An arginine on a strand of the target, a bacterial soluble pyridine nucleotide transhydrogenase, meets both of the main contact helices of a 67-residue minibinder and the loop between them. All structures and binding outcomes here are computed predictions, not measurements.

Target: MSESHDIKVIPYGIYSIPEVSMVGNTEEELATAGVPHVAGRALFREMARGHISGELHGLLKVVFHRDTHRLLGVHIIGQGATELIHIGQSVLTYGGTVEYFVHNVFNYPTMAECYRTAALDGLNRLHRQSPPPAVSRCEGPLTNHSRTHSLPQRKTC

Starting binder: MSEILRNLRELAYNSDMPDYLEEVKETIRAVAGSSIPDEFLDELDNFTDSESLIYIIDRLIDYFENQ

In silico complex, binder last:
Amino acid sequence: MSESHDIKVIPYGIYSIPEVSMVGNTEEELATAGVPHVAGRALFREMARGHISGELHGLLKVVFHRDTHRLLGVHIIGQGATELIHIGQSVLTYGGTVEYFVHNVFNYPTMAECYRTAALDGLNRLHRQSPPPAVSRCEGPLTNHSRTHSLPQRKTC
Amino acid sequence: MSEILRNLRELAYNSDMPDYLEEVKETIRAVAGSSIPDEFLDELDNFTDSESLIYIIDRLIDYFENQ
Repeated sequence: MSESHDIKVIPYGIYSIPEVSMVGNTEEELATAGVPHVAGRALFREMARGHISGELHGLLKVVFHRDTHRLLGVHIIGQGATELIHIGQSVLTYGGTVEYFVHNVFNYPTMAECYRTAALDGLNRLHRQSPPPAVSRCEGPLTNHSRTHSLPQRKTC
Repeated sequence: MSEILRNLRELAYNSDMPDYLEEVKETIRAVAGSSIPDEFLDELDNFTDSESLIYIIDRLIDYFENQ
């Protein structure tokens, strides 16, 4: 059901075959407003769930700010789009960044994993447009082979 | 129809990957089916990039809105 007001955090859905849903801004709106942004995409047929369920037709696009990585829009077509959109809606509503989709653990296999693939696609495209981000070291049990008891813990990032 | 096509337009916008554009094209054919005029079907088989596909989608939107 479409809302009577088009605001950024209220999703729009069409219950056709395939379903269509979006939340936030289009790239064209952002370009017109002078907002620097990047988009990333994922195909449903790239997902294990798509092959298991036969949901092979569909596309998910995330749009995020080039500098802050703040999520700015999500656009989906495919079976389940009107439910899948709510993951993106939540991130948009609370001002999250596209990195949420990279670091979050989604149930496997689900179509929700499209968000990680799309986020990685967008971040890879951003990487090609600008210098690599500063390298950081993450301290974890497995990766901290040089830790000594006399040194303070080093934070990476 | 035109609302669906606007969303497909957004999905094609600035896309540099043929697979994404083919997915959009196949979806246009699936949702519009026999309602697509023959001249647009020929164009959908011959687009070359996102800009050409968007040009087709924009004209399809106009077609459906002016019936």

That arginine is the target's R41, which hydrogen-bonds to the backbone of binder residues L11 and Y13. Nearby, the target offers nonpolar side chains (V20, L43, L59, I77) and charged ones (E28, R45, K61, R125). Mutations always refer to the binder. Each candidate is built on and compared with the reference, the best design so far, initially the starting binder.

## Candidate 1: N14G, E26Y

Modeling suggests that, with N14G and E26Y, the binder retains about the same affinity. Loop residue N14 only grazes target E27 and R41, so glycine gives up little. In helix 2, E26 has no steady partner, whereas tyrosine rests against target H57. That contact brings no clear net benefit, and the reference stands.

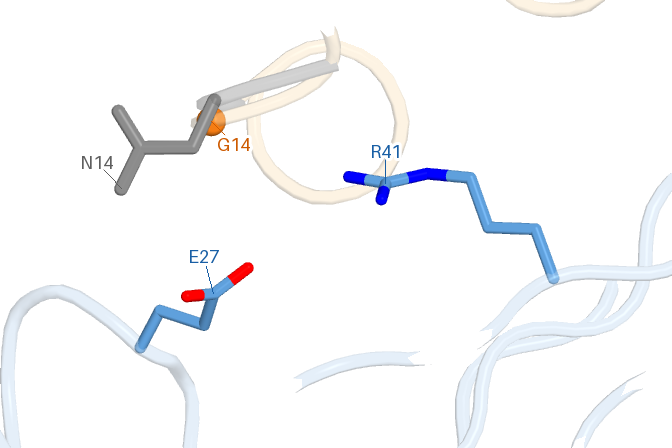
N14G near target E27 and R41, with the old side chain gray, the new one orange and target residues blue. Only one of the repeated predictions is pictured each time, with dashes for its possible hydrogen bonds; the text goes by what most predictions agree on, which may be fewer bonds.

## Candidate 2: E10L, S15A, Y20F

Should the binder carry E10L, S15A and Y20F, its predicted affinity falls sharply. No reliable pose emerges, so we must reason from the old contacts. Leucine cannot reproduce the salt bridge from E10, in helix 1, to target K61. Phenylalanine lacks the hydroxyl with which Y20, in helix 2, can bond to the target's R41 backbone. Loop residue S15 has little contact to lose.

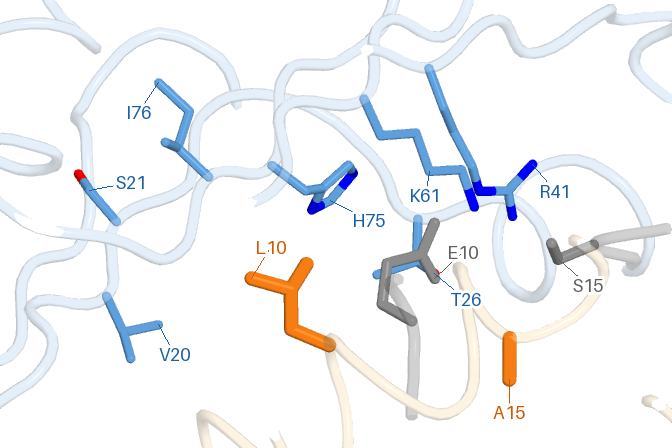
E10L and S15A overlaid on the reference pose, near target T26, R41, K61 and H75.

## Candidate 3: R9Y, V24Q

If the binder is given R9Y and V24Q, it is expected to bind far worse. The model cannot place it with confidence. Tyrosine removes the charge that pairs R9, in helix 1, with target E28. V24 only brushes target L59, but a polar replacement might disturb the packing of helix 2.

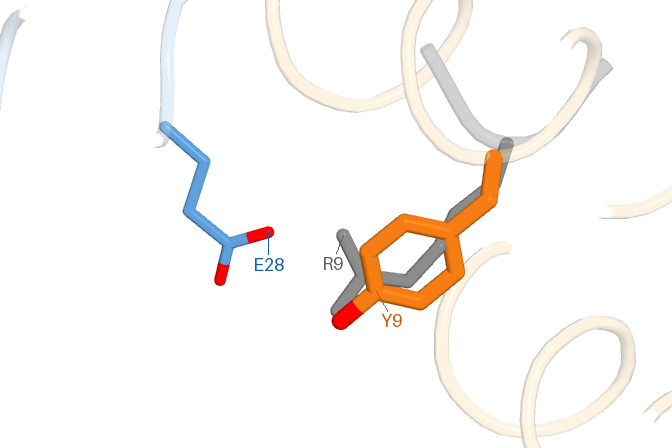
R9Y overlaid on the reference pose, beside target E28.

## Candidate 4: L8E, Y13N, M17E

The mutations are L8E, Y13N and M17E, and the predicted hold is much looser. The binding mode becomes uncertain. L8 in helix 1 lies against target I77, where a charge would probably be costly to bury. In the loop, asparagine offers less surface than the Y13 ring that covers target E27 and E28, while M17 only skims target R125.

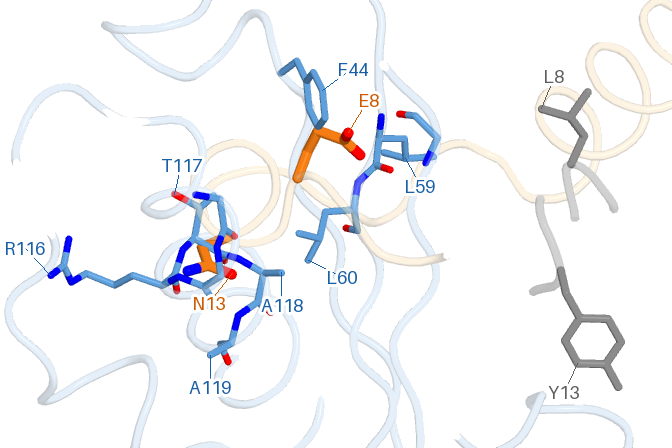
Y13N and L8E overlaid on the reference pose, with target residues including F44, L59 and I77.

## Candidate 5: D16N, D19E, E23K

Predicted engagement by the D16N, D19E, E23K variant wanes greatly. Neutralizing D16 removes the loop's salt bridge to target R125. In helix 2, lysine still touches target H57 but loses E23's salt bridge to R45 and hydrogen bond to the G58 backbone. The lengthened E19 picks up target R45, apparently too little compensation, and binder L11 loses its hydrogen bond to target R41.

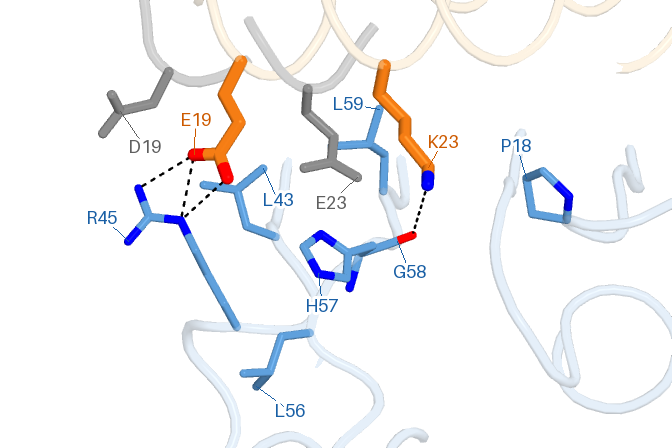
E23K and D19E near target L43, R45, H57, G58 and L59.

## Candidate 6: E3V, L8E, E23Q

For predicted binding, E3V, L8E and E23Q together are very harmful. No dependable pose is found. Valine cannot make the hydrogen bond from E3, early in helix 1, to target Y12. L8E again brings charge toward target I77, and glutamine keeps E23's size without the charge that suits target R45. Any of these could contribute.

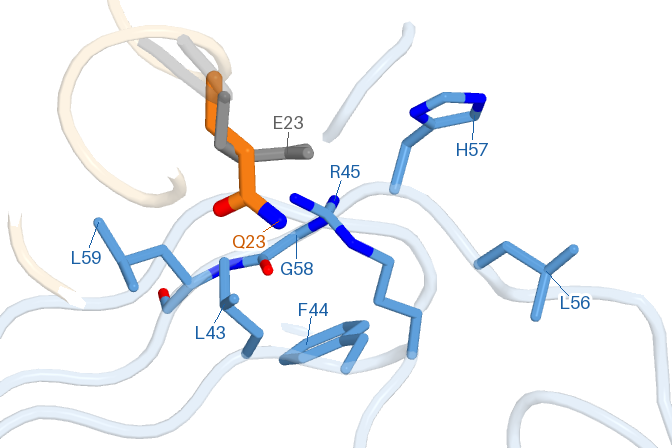
E23Q overlaid on the reference pose, near target L43, R45, H57 and G58.

## Candidate 7: L11I, A12G

Modeling suggests that, with L11I and A12G, the binder loses affinity. L11, at the end of helix 1, nestles among target L59, K61, H75 and I77. Isoleucine keeps most of this but trades K61 for I76. Position 12 stays marginal to target R41. Earlier side-chain branching may fit less well, or glycine may loosen the helix.

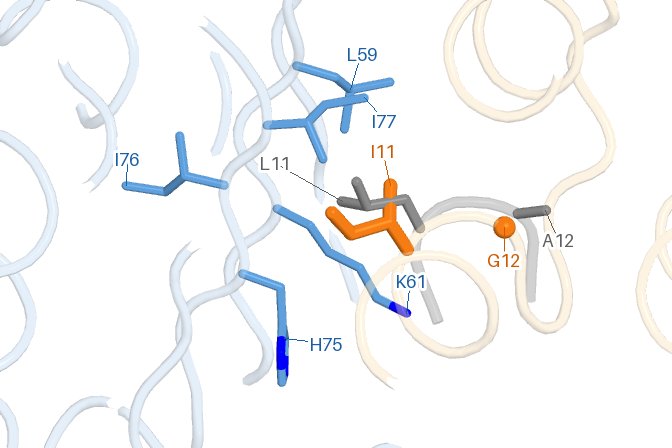
L11I and A12G near target L59, K61, H75, I76 and I77.

## Candidate 8: D16L, T27G

Should the binder carry D16L and T27G, its expected affinity drops steeply. Its placement is unresolved. Leucine cannot pair with target R125 as D16 does. Glycine removes the side chain that T27 sets against target P18 and I77, and may also destabilize helix 2.

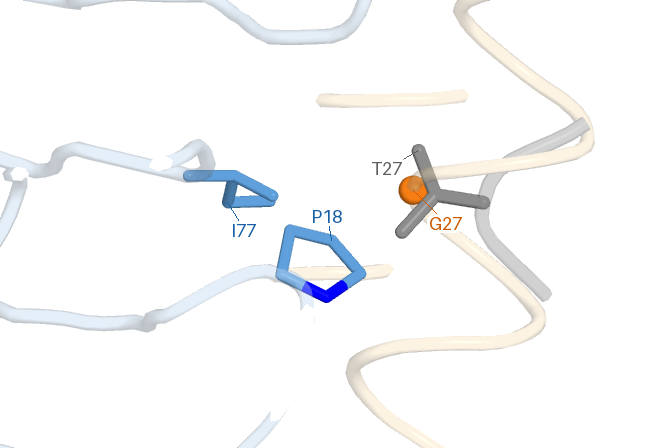
T27G beside target P18 and I77.

## Candidate 9: Y20H, E26Y, A30L

If the binder is given Y20H, E26Y and A30L, it is predicted to bind better. All three lie in helix 2. Histidine keeps a ring against target R41, L43 and L59, although tyrosine's hydrogen bond goes. Y26 reaches target H57, binder E23 gains a hydrogen bond to that same residue, and L30 edges up to target P18.

The H57 contacts also appear in candidate 1 without a net gain, so they may not be the whole explanation. All three mutations enter the new reference.

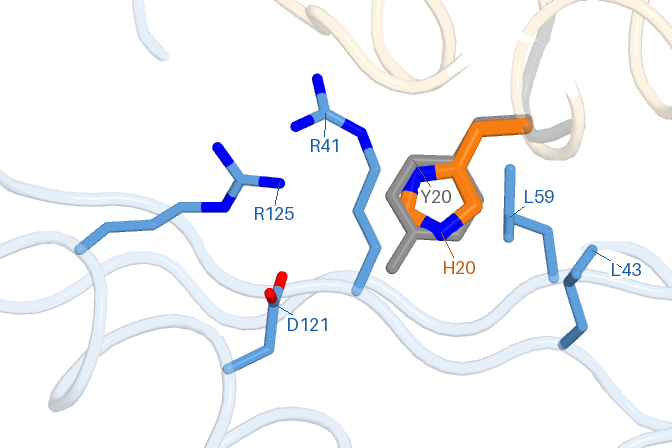
Y20H among target R41, L43, L59, D121 and R125.

## Candidate 10: N7V, S15A, D38E

With N7V, S15A and D38E, the modeled hold is far looser. No convincing complex forms. N7 in helix 1 touches target V20 and, in this reference, hydrogen-bonds to target Y12, which valine's side chain cannot do. S15A trims a residue now resting on target R41, while D38 in helix 3 has no steady target contact.

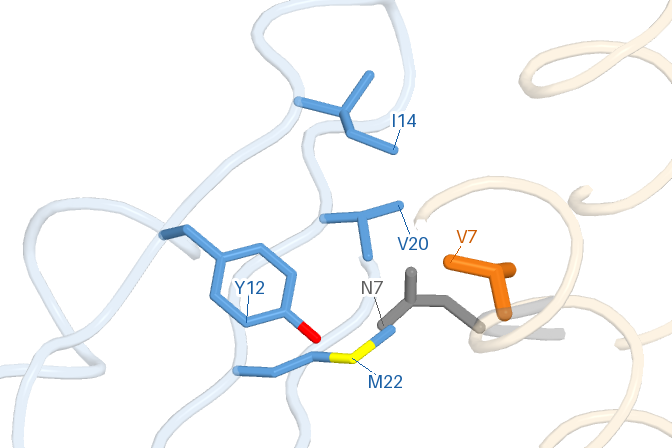
N7V near target Y12, I14, V20 and M22.

## Candidate 11: E10Q, D16K

Computed engagement by the E10Q, D16K variant weakens greatly. Glutamine still lies against target T26 and H75 and removes a like-charge approach to E27, but forfeits the K61 salt bridge. D16K replaces the partner of target R125 with another positive charge. The lost charge pairs probably outweigh Q10's new hydrogen bond to target E28.

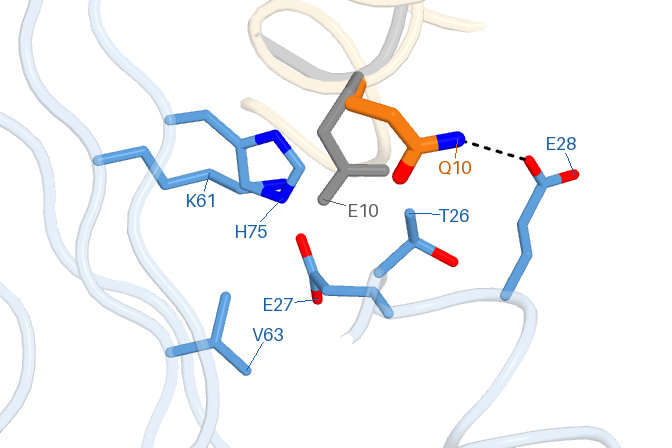
E10Q among target T26, E27, E28, K61 and H75.

## Candidate 12: N14H, E23K

N14H with E23K is predicted to be highly detrimental to binding. The model settles on no trustworthy arrangement. N14 sits at the fringe of the interface, whereas E23 bonds to target R45, H57 and G58. Reversing its charge beside an arginine is the likelier cause.

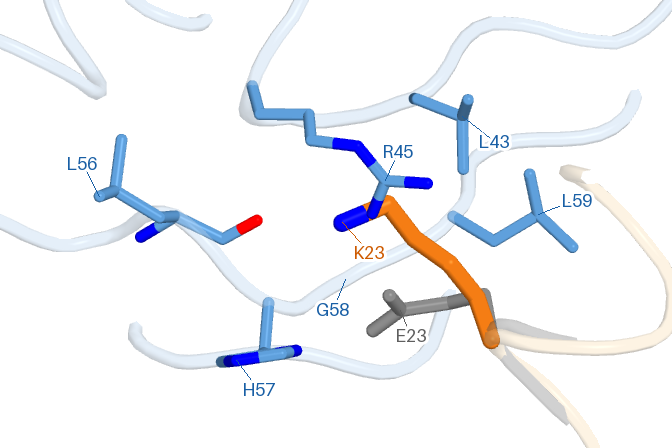
E23K overlaid on the reference pose, near target R45, H57 and G58.

## Candidate 13: A12M, V31F

Modeling suggests that, with A12M and V31F, the binder loses much of its affinity. Methionine, like alanine, merely grazes target R41. V31 in helix 2 sits against target P18, yet the larger phenylalanine only skims I17 and P18. Binder I4 and T27 also lose contact with target V20 and I77, respectively, hinting that the added bulk shifts both helices.

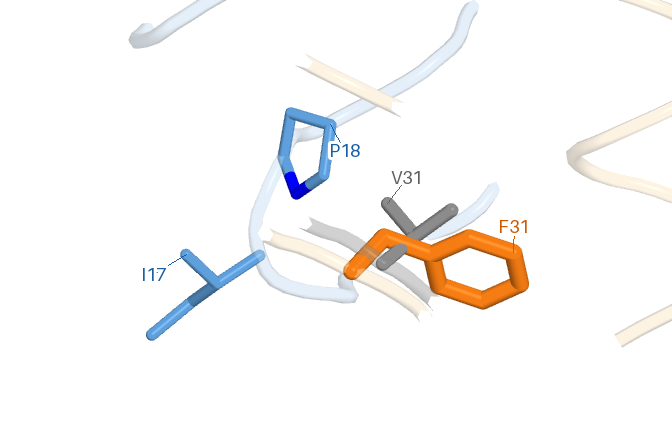
V31F beside target I17 and P18.

## Candidate 14: S15R, E23L

Should the binder carry S15R and E23L, its predicted affinity plunges. No credible pose remains. S15R puts a positive charge next to target R41. Leucine might preserve E23's contact with target L43, but not its polar links to R45, H57 and G58.

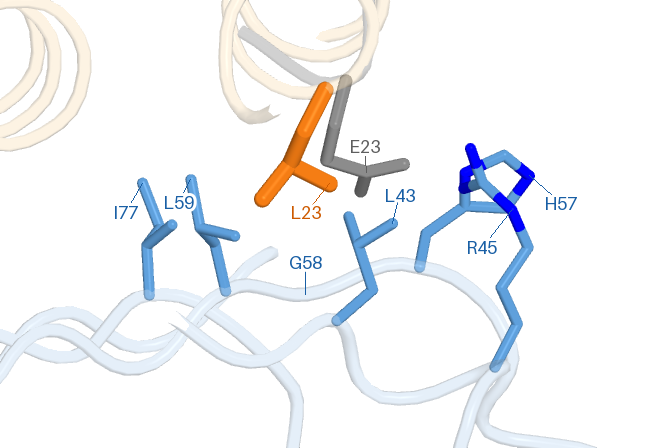
E23L overlaid on the reference pose, near target L43, R45, H57 and G58.

## Candidate 15: E3Q, L11Y

If the binder is given E3Q and L11Y, it is predicted to bind much worse. Its position on the target is unclear. E3 makes only glancing contact in this reference, which directs suspicion to L11Y: a tyrosine ring may not fit among target L59, H75 and I77.

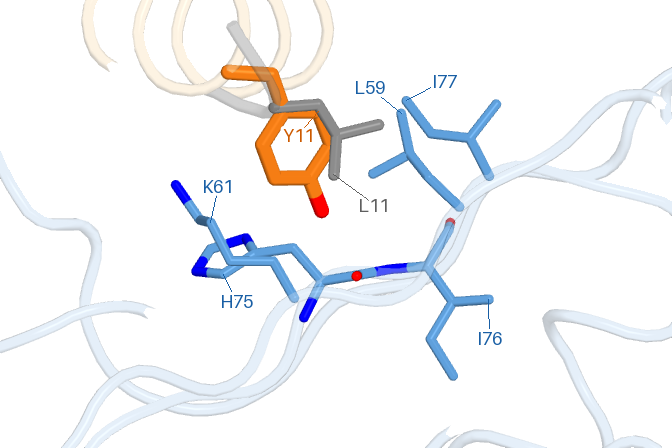
L11Y overlaid on the reference pose, among target L59, K61, H75 and I77.

## Candidate 16: N7A, Y13N, L30I

The mutations are N7A, Y13N and L30I, and the expected hold is looser. Alanine gives up N7's hydrogen bond to target Y12 and only brushes V20. N13 keeps the backbone bond to target R41 but no longer covers E27 and E28. Position 30 remains peripheral to target P18. The smaller side chains at 7 and 13 plausibly explain the loss.

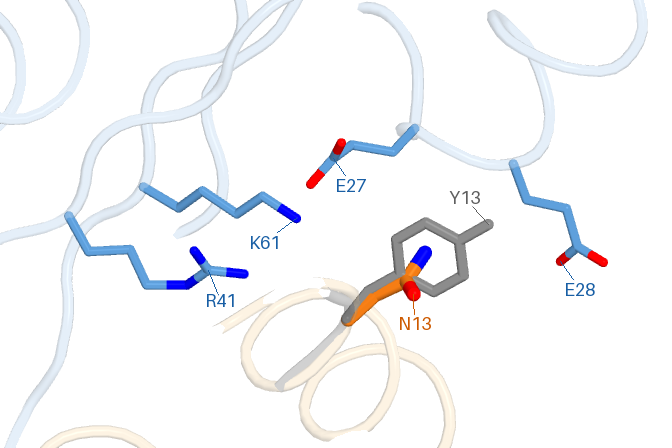
Y13N near target E27, E28, R41 and K61.

## Candidate 17: S15A, T27N

Predicted engagement by the S15A, T27N variant strengthens. Alanine rests on target R41 as serine does, and asparagine keeps the contact with target I77 while leaving P18. These contacts do not explain the gain. The result does suggest that S15A alone is not behind the losses in candidates 2 and 10. Both mutations join the reference.

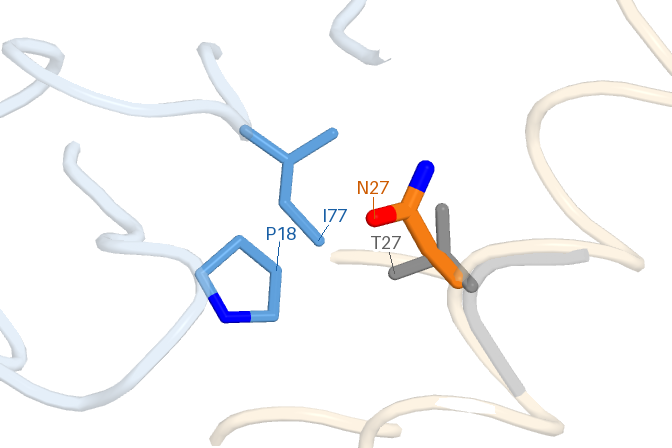
T27N beside target P18 and I77.

## Candidate 18: E3F, M17D, I28V

For modeled binding, E3F, M17D and I28V are severely harmful. No pose can be trusted. E3 is only lightly engaged with target Y12 and I14, as is M17 with R125, and I28 in helix 2 has no steady target contact. The interface offers little explanation, though M17D and I28V might weaken the binder's own core.

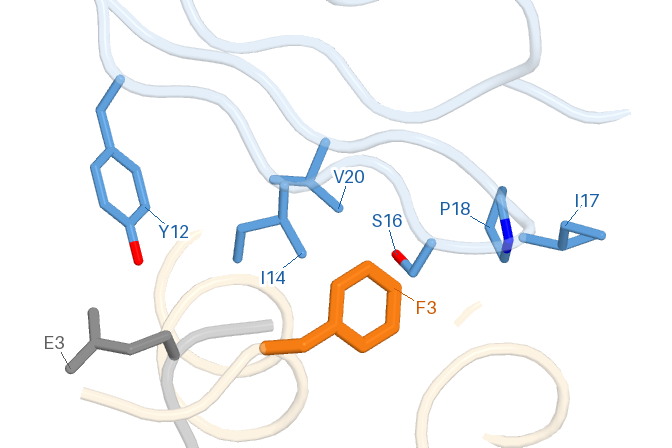
E3F overlaid on the reference pose, near target Y12, I14 and V20.

## Candidate 19: N7V, N14G, S34A

Modeling suggests that, with N7V, N14G and S34A, affinity falls substantially. The docking is again uncertain. Glycine removes a hydrogen bond that N14 now makes to target E27, while loop residue S34 has no steady partner. N7V, shared with candidate 10, may fit poorly against target V20 or strain helix 1.

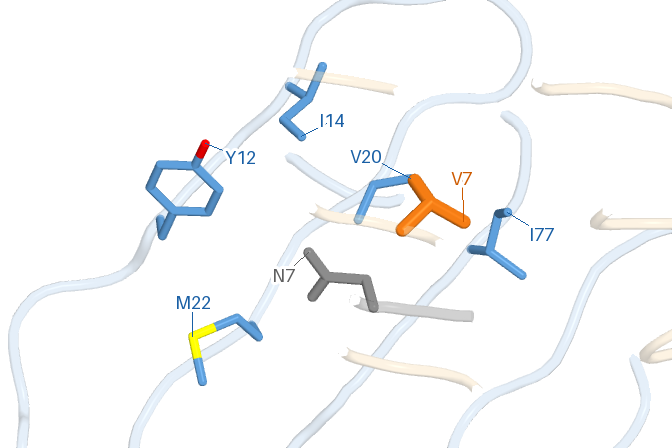
N7V overlaid on the reference pose, near target Y12, I14, V20 and M22.

## What the target wants

The best design is candidate 17, which carries S15A, Y20H, E26Y, T27N and A30L. It is predicted to bind better than the starting binder, with a confidently modeled interface.

Final binder: MSEILRNLRELAYNADMPDHLEEVKYNIRLVAGSSIPDEFLDELDNFTDSESLIYIIDRLIDYFENQ

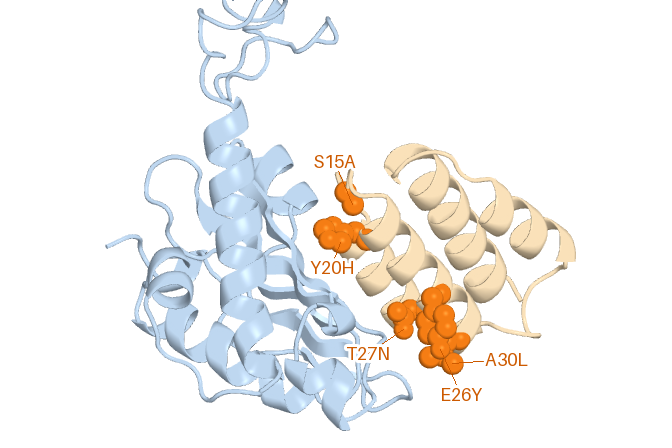
The final complex, with the target pale blue, the binder pale orange and side chains that differ from the start as orange spheres.

The predictions favor keeping complementary charges: binder E10, D16 and E23 facing target K61, R125 and R45, and binder R9 facing target E28. Every candidate that alters one of these fares far worse, though always with other mutations present.

They also favor closely fitted nonpolar side chains: binder I4 on target I14 and V20, L8 on I77, L11 among L59, H75 and I77, and V31 on P18. The favored binder keeps asparagine at 7 and tyrosine at 13, with the backbone at 11 and 13 bonded to target R41. Along helix 2, the preferred combination sets H20 against target R41, L43 and L59, Y26 against H57, N27 against I77 and L30 against P18, although no mutation earns individual credit.

The same predictions argue against charge at binder position 8, large rings at 11 or 31, valine at 7, glycine at 12 or 27, and positive residues facing the target's arginines.